Client: Which surface does this antibody Fv cover on its target, a YdhG-like domain-containing protein from Flavobacterium?

Consultant: A mostly helical face, where glutamates lie among hydrophobic side chains, lysine and arginines. All structures and binding outcomes here come from computational prediction, not measurement.

Client: Here is the target: MSNPQKIKFKSVADFLKSLPSGEWEIVELLRELIFETVPEVNERLAYNVPFFYRNRRLAFIWPASVPWGNIKEGVALGFMHGNALLEMGAKPGSKVVRIVFKSVAEVDRDLVRQLLYEAVQNDNQFGKA

And the starting Fv: VH: QVQLQESGPGLVKPSQTLSLTCTVSAYSSDTRYSWNWIRQHPGKGLEWIGYIDASERTNYNPSLKSRVTISRDTSKNQFSLKLSSVTAADTAVYYCARRLGRRALDSWGQGTTLTVSS VL: DIQMTQSPSSLSASVGDRVTITCRASQNVYTDVAWYQQKPGKVPKPLIYSASKLQSGVPSRFSGSGSGTDFTLTISSLQPEDVATYFCHQFIISSSTFGAGTKLELK

Folding the sequences together gives this model.
Amino acid sequence: MSNPQKIKFKSVADFLKSLPSGEWEIVELLRELIFETVPEVNERLAYNVPFFYRNRRLAFIWPASVPWGNIKEGVALGFMHGNALLEMGAKPGSKVVRIVFKSVAEVDRDLVRQLLYEAVQNDNQFGKA
Amino acid sequence: QVQLQESGPGLVKPSQTLSLTCTVSAYSSDTRYSWNWIRQHPGKGLEWIGYIDASERTNYNPSLKSRVTISRDTSKNQFSLKLSSVTAADTAVYYCARRLGRRALDSWGQGTTLTVSS
Amino acid sequence: DIQMTQSPSSLSASVGDRVTITCRASQNVYTDVAWYQQKPGKVPKPLIYSASKLQSGVPSRFSGSGSGTDFTLTISSLQPEDVATYFCHQFIISSSTFGAGTKLELK
Repeated sequence: MSNPQKIKFKSVADFLKSLPSGEWEIVELLRELIFETVPEVNERLAYNVPFFYRNRRLAFIWPASVPWGNIKEGVALGFMHGNALLEMGAKPGSKVVRIVFKSVAEVDRDLVRQLLYEAVQNDNQFGKA
Repeated sequence: QVQLQESGPGLVKPSQTLSLTCTVSAYSSDTRYSWNWIRQHPGKGLEWIGYIDASERTNYNPSLKSRVTISRDTSKNQFSLKLSSVTAADTAVYYCARRLGRRALDSWGQGTTLTVSS
Repeated sequence: DIQMTQSPSSLSASVGDRVTITCRASQNVYTDVAWYQQKPGKVPKPLIYSASKLQSGVPSRFSGSGSGTDFTLTISSLQPEDVATYFCHQFIISSSTFGAGTKLELK
């Protein structure tokens, strides 16, 4: 699958290095919460942003500074397999839902942990057991 | 089971630049770690100086920011502190330490004493 | 700047006493607080992270509590080996501050 963006980051470290400070803080806090909550998760870039894999794609982080995320400001935390707390904003029939944070202060750590726990439960349906 | 070890000159004259190096024993490409410098003045508490991460982003204590540079050389498993324009007030034990994400500073070097003679 | 005001600055207690050390942040630091023990001549050692989570290998007589701005480290029954200086530490994103420390001595 081709990447429609003109800039290609070689690694998560390169992606992080490129971020404006305000976006970097939000991205790092979200990454830290993901690794705290889902320690087994595998992080790799897709579409030039971090995606997090467990059985399948679990979640992603998309800052506004990286094209094609459909946000003008802040950082999106998205989930690939639905999330009841977020579904009011989803398109009809879509399983991908997200929340956008414009500052570190907007990141409710307990809410993010709850969203991640639900995402893990949804991802369990793809497990080999 | 990472080991960190500080090295540096021990004695520095006022107005010079302090340069310390921390050597890390085990390779880590994990972008979740931050690599910190902390100091402790004689008979006093701990003061965070700053950190660098795997993406080479730095964050510094605002009270020291104008004088501090932290850098990393991943090919040597090292990160370094430079503190410019030192005075006697910079005399301290300097530690390097690692932190994983939202956890505590769980791996510390032994500390190295720096004396600024006035 | 986020300040961490730690109290008391020193205290003396007897073996078996319940010891409480407090730390107050100048602004909300959520639960992004750790506690450290430093014995004379030694490097600091983590005790508690995320305000209340016990570090592996730390005796269960140590506990932490709090969120937001007010945090407490408790030693339920003081032992002779607990003589040390204790530090709180906030580490919200892009910021890190230690408290001034509490020197704990035996009576």

Numbering runs sequentially along each chain, and binder residues are called heavy or light. With this Fv as the template, what does light Ser94 to Arg do?

Consultant: It is predicted to diminish binding sharply. The serine, in CDR-L3, hydrogen-bonds to and rests against target Glu25. With arginine, no reliable pose emerges. Its charge looks suitable, so its length may be the problem.

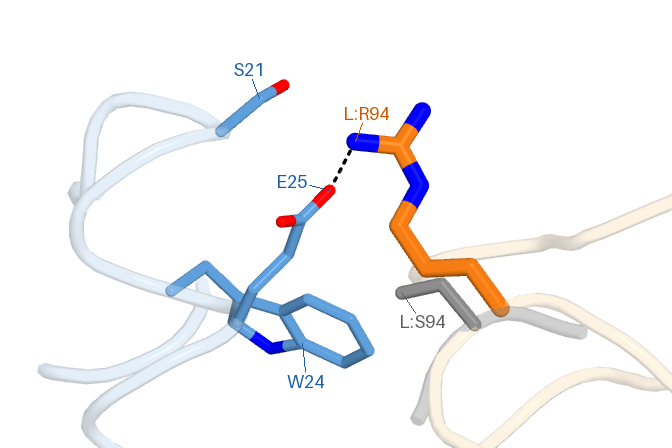
Light Ser94 to Arg beside target Ser21, Trp24 and Glu25, with the old side chain gray, the new one orange and target residues blue. In every panel, a dashed line is a polar contact in that particular model; the text counts only contacts that most of the models share.

Client: What about heavy Asp53 to Arg?

Consultant: This substitution is expected to enhance affinity. The CDR-H2 aspartate sits close to the like charge of target Glu28, whereas arginine forms salt bridges with target Glu28 and Glu32. Turning repulsion into attraction apparently outweighs two lost contacts: heavy Ser55 with target Lys17, and light Lys53 with target Glu36. This design becomes the template.

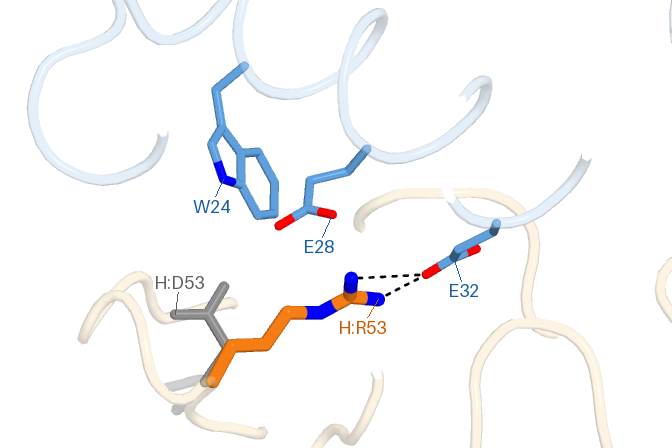
Heavy Asp53 to Arg with target Trp24, Glu28 and Glu32.

Client: And heavy Arg57 to Trp?

Consultant: A large reduction in affinity is expected. This CDR-H2 arginine hydrogen-bonds to the backbone of target Leu16, Lys17 and Leu19 and lies against target Trp24. Tryptophan yields no dependable pose, perhaps because its rigid ring cannot reproduce those bonds.

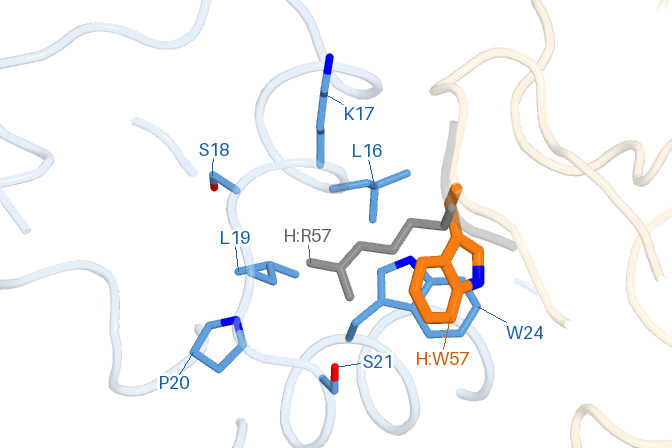
Heavy Arg57 to Trp, overlaid on the template's pose, with target Leu16 through Ser21 and Trp24.

Client: How does heavy Arg57 to Asn fare?

Consultant: It is predicted to diminish binding. Asparagine can donate hydrogen bonds, but here it only grazes target Leu16 and Lys17. It seems too short to reach arginine's partners in this template.

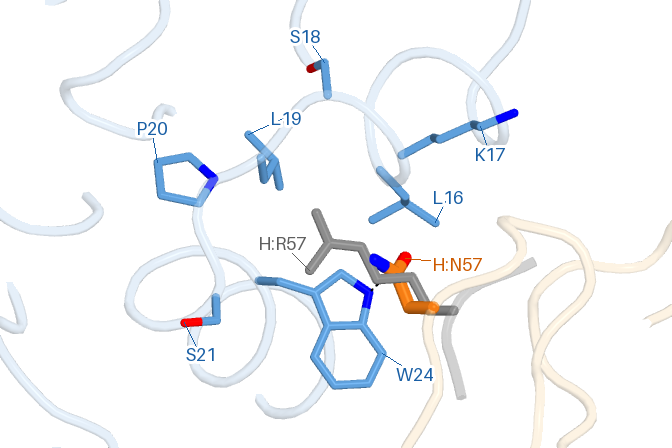
Heavy Arg57 to Asn with target Leu16 through Ser21 and Trp24.

Client: And heavy Arg57 to Leu?

Consultant: Predicted binding diminishes steeply, and the complex has no trustworthy pose. Leucine's side chain cannot hydrogen-bond to the target backbone at all, which suggests that hydrophobic bulk is insufficient here.

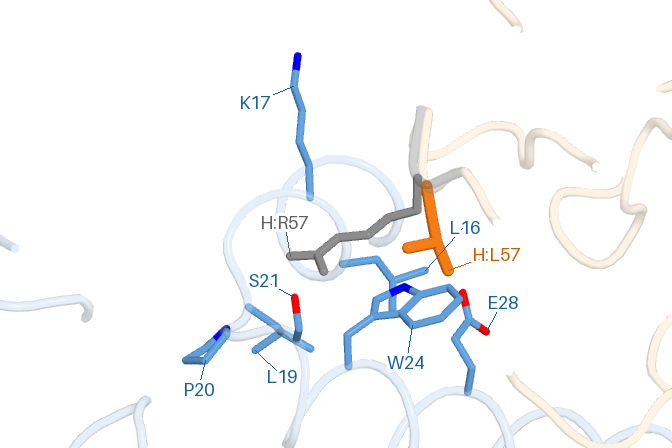
Heavy Arg57 to Leu, overlaid on the template's pose, with target Leu16, Lys17, Leu19 and Trp24.

Client: What happens with heavy Ser55 to Val?

Consultant: Affinity is expected to be reduced. Valine keeps this CDR-H2 serine's packing on target Ala13 and Leu16 and adds target Lys17. Heavy Arg32 gains a salt bridge to target Glu32, but heavy Arg53 loses its own. Heavy Glu56 also parts from target Lys17, and light Ile93 from target Glu28. The branched side chain may displace its neighbours.

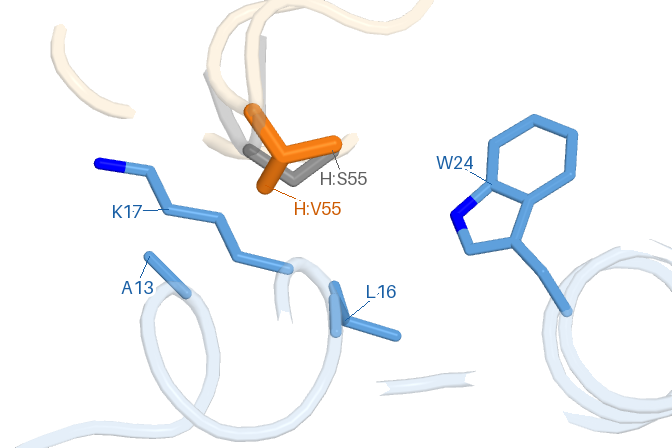
Heavy Ser55 to Val with target Ala13, Leu16, Lys17 and Trp24.

Client: What about heavy Gly101 to Asn?

Consultant: Predicted binding stays about level. Glycine, in CDR-H3, only brushes target Glu32, while asparagine packs against it and hydrogen-bonds to its backbone. The added contacts bring no evident benefit, so the template keeps glycine.

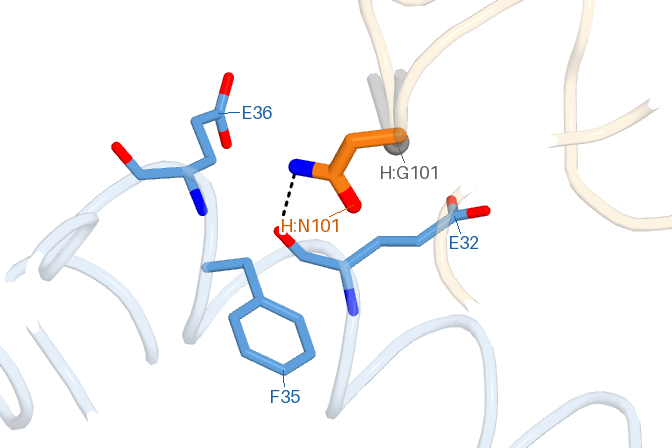
Heavy Gly101 to Asn with target Glu32, Phe35 and Glu36.

Client: And heavy Thr31 to Asp?

Consultant: That is expected to reduce affinity. The CDR-H1 threonine nestles against target Ala13 and Leu16 and hydrogen-bonds to target Arg31. Aspartate retains only the Leu16 contact and brings negative charge near target Glu28, both plausible costs. Heavy Ser55 also loses touch with target Leu16.

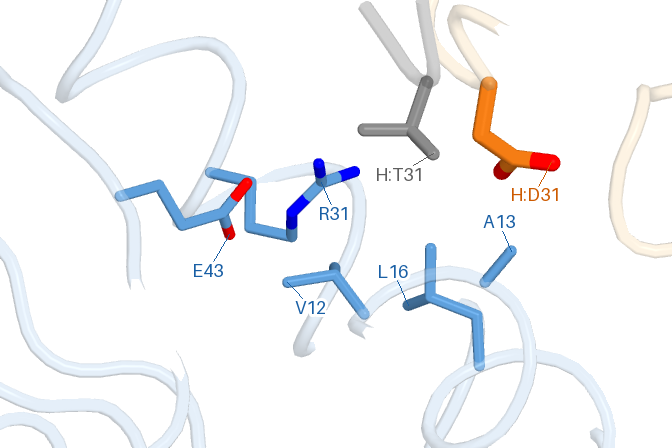
Heavy Thr31 to Asp with target Ala13, Leu16, Arg31 and Glu43.

Client: How about heavy Thr31 to Ser?

Consultant: This design is predicted to diminish binding greatly. Serine preserves the hydrogen bond to target Arg31 but loses the packing on target Ala13 and Leu16. That points to threonine's methyl group, and fits the milder loss with aspartate, which still reaches Leu16.

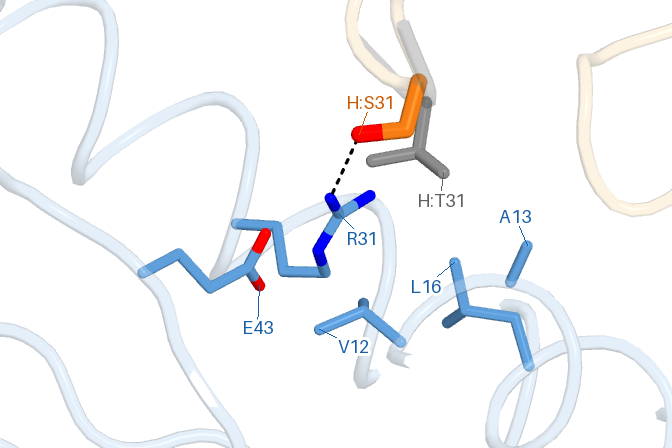
Heavy Thr31 to Ser with target Ala13, Leu16, Arg31 and Glu43.

Client: What does light Ser94 to Asn do?

Consultant: Expected affinity is essentially unchanged. Like serine, asparagine touches and hydrogen-bonds to target Glu25, so a compact polar residue seems to fit where arginine does not. Serine stays.

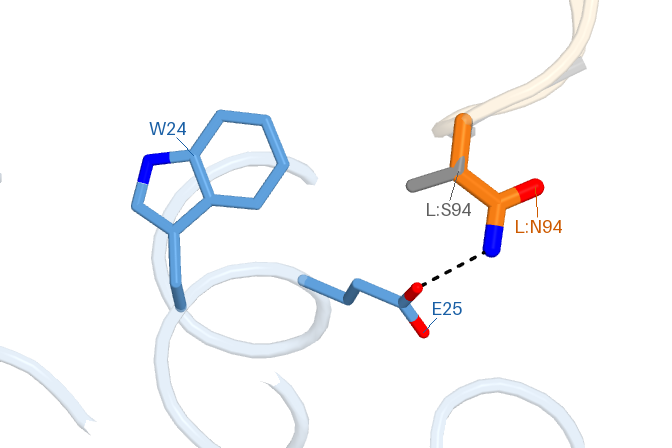
Light Ser94 to Asn with target Trp24 and Glu25.

Client: And light Ile92 to Asn?

Consultant: It is predicted to boost binding. The CDR-L3 isoleucine skims target Arg109, and asparagine has no persistent target contact, so the effect is probably indirect. Light Ile93 gains packing on target Trp24 and Leu29 while leaving target Val104, and heavy Arg102 now packs against target Glu36. Light Ser94 lets go of target Glu25. The loop may settle more favourably, and this design becomes the template.

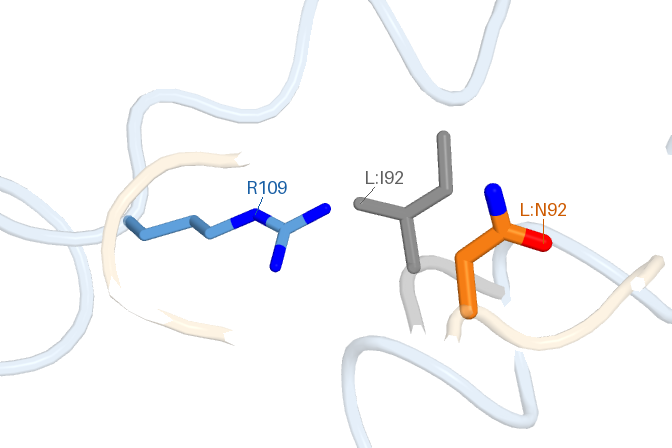
Light Ile92 to Asn with target Arg109.

Client: What about heavy Arg102 to Met?

Consultant: Little change in binding is predicted. This CDR-H3 arginine lies along target Glu32, Leu33 and Glu36, forming salt bridges with both glutamates, but sits near target Arg109 and Arg113. Methionine keeps the packing and sheds both attraction and repulsion, while light Ser94 regains its hydrogen bond to target Glu25. Arginine stays.

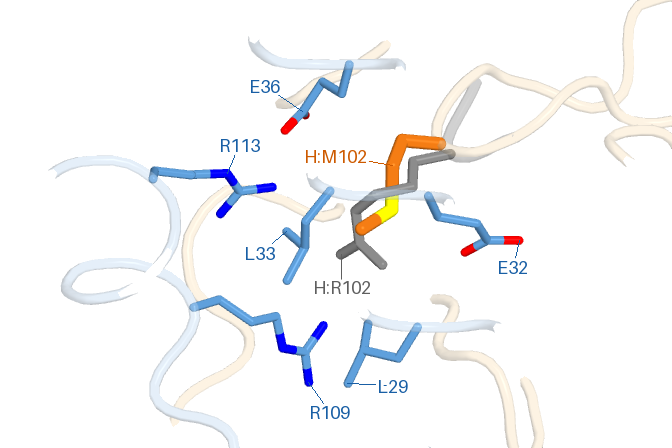
Heavy Arg102 to Met with target Glu32, Leu33, Glu36, Arg109 and Arg113.

Client: How does heavy Arg57 to Asn do in this template?

Consultant: Here affinity is expected to hold roughly steady. Of arginine's contacts, now including target Ser21, asparagine keeps the backbone bond to target Leu16 and the packing on target Trp24. Light Ile93 leaves that tryptophan, but heavy Asn59 bonds to target Glu25, light Tyr30 meets target Asp110, and light Asp32 pairs with target Arg113. These gains may compensate, so the substitution's cost appears to depend on the template. Arginine is retained.

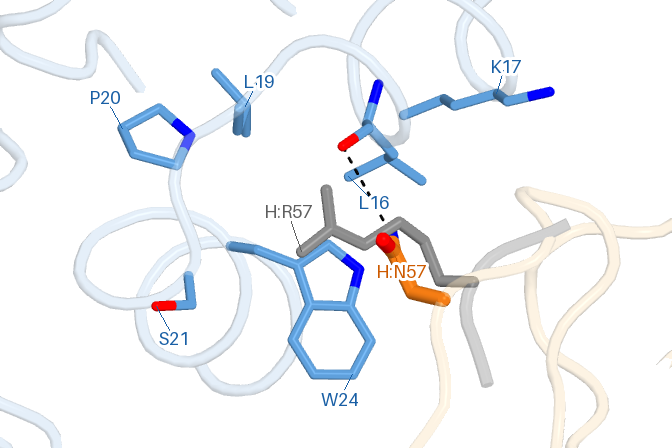
Heavy Arg57 to Asn with target Leu16, Lys17, Leu19, Ser21 and Trp24.

Client: And heavy Arg53 back to Asp?

Consultant: The reversal is predicted to diminish binding severely, leaving no credible pose. It removes the salt bridges to target Glu28 and Glu32, which evidently matter more than arginine's closeness to the like charge of target Arg31.

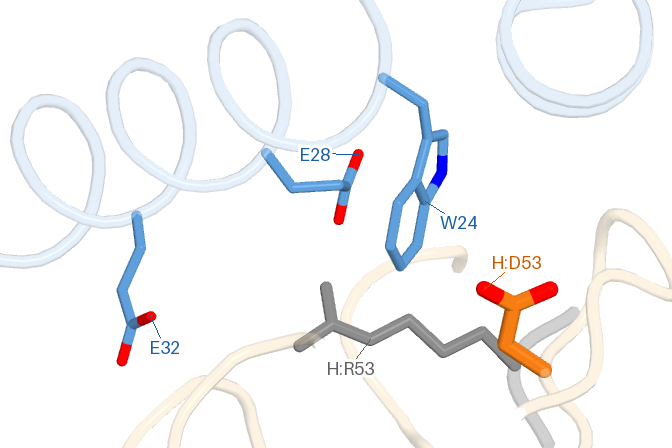
Heavy Arg53 to Asp with target Trp24, Glu28 and Glu32.

Client: What about light Ser50 to Phe?

Consultant: Reduced affinity is expected. The CDR-L2 serine hardly reaches target Glu36. Phenylalanine packs against it, but heavy Arg102 loses target Leu33 and light Ile93 loses target Leu29. A ring against a carboxylate is probably a poor trade for those leucine contacts.

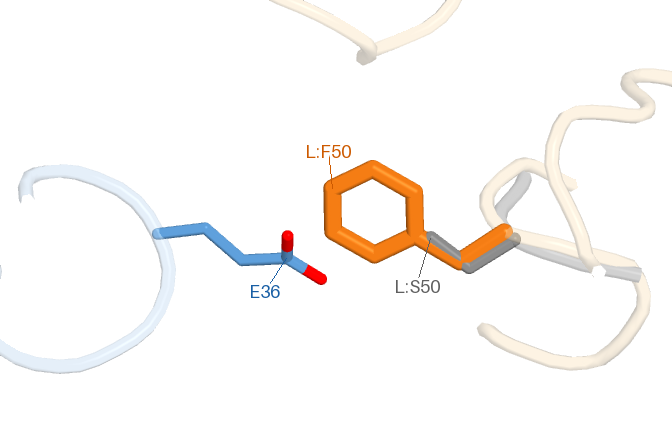
Light Ser50 to Phe with target Glu36.

Client: And heavy Arg102 to Lys?

Consultant: Binding is predicted to remain much the same. Lysine packs along target Glu32, Leu33 and Glu36 without the salt bridges, and still lies near target Arg109 and Arg113. Together with methionine, this suggests that packing counts for more than charge here. The template is unchanged.

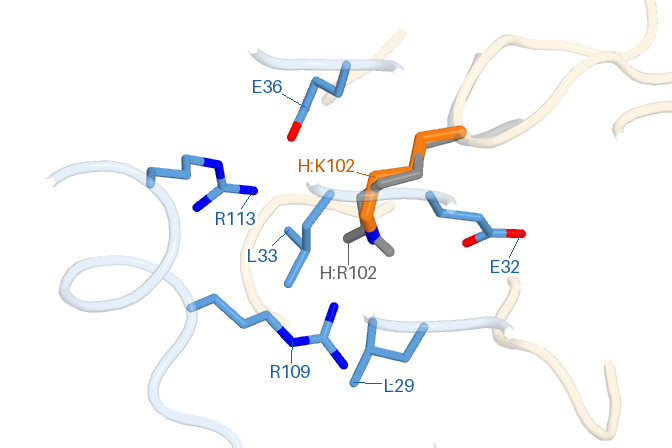
Heavy Arg102 to Lys with target Glu32, Leu33, Glu36, Arg109 and Arg113.

Client: Which design is best overall?

Consultant: The one carrying heavy Asp53 to Arg and light Ile92 to Asn. Together they are predicted to boost binding greatly over the start, with a confidently modelled interface.

Its sequence is: VH: QVQLQESGPGLVKPSQTLSLTCTVSAYSSDTRYSWNWIRQHPGKGLEWIGYIRASERTNYNPSLKSRVTISRDTSKNQFSLKLSSVTAADTAVYYCARRLGRRALDSWGQGTTLTVSS VL: DIQMTQSPSSLSASVGDRVTITCRASQNVYTDVAWYQQKPGKVPKPLIYSASKLQSGVPSRFSGSGSGTDFTLTISSLQPEDVATYFCHQFNISSSTFGAGTKLELK

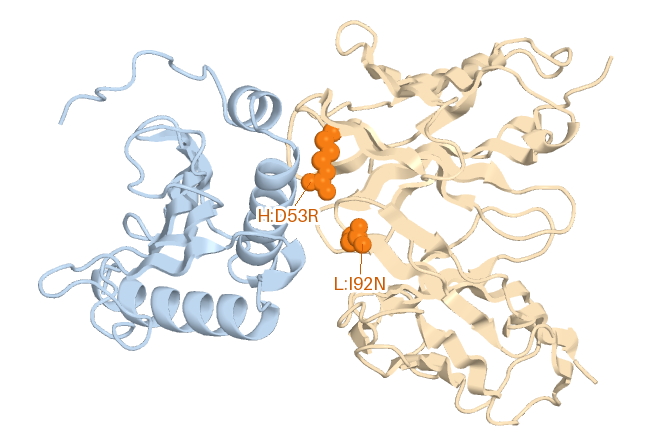
The final complex, with the target pale blue, the binder pale orange and side chains differing from the start as orange spheres.

Client: So what does this target want from a binder?

Consultant: The predictions favor arginine at heavy 53, facing target Glu28 and Glu32, and threonine at heavy 31, packing on target Ala13 and Leu16. Heavy 57 suits a polar donor that reaches the target backbone around Leu16, most dependably arginine. Heavy 102 accepts a long, flexible side chain, charged or not. Light Ile93 packs among target Trp24 to Glu32, apparently helped by asparagine at light 92.

The predictions disfavor negative charge near target Glu28, tryptophan or leucine at heavy 57, and arginine at light 94. They also favor keeping heavy 55 and light 50 small, since the extra contacts made by larger residues there come with losses elsewhere.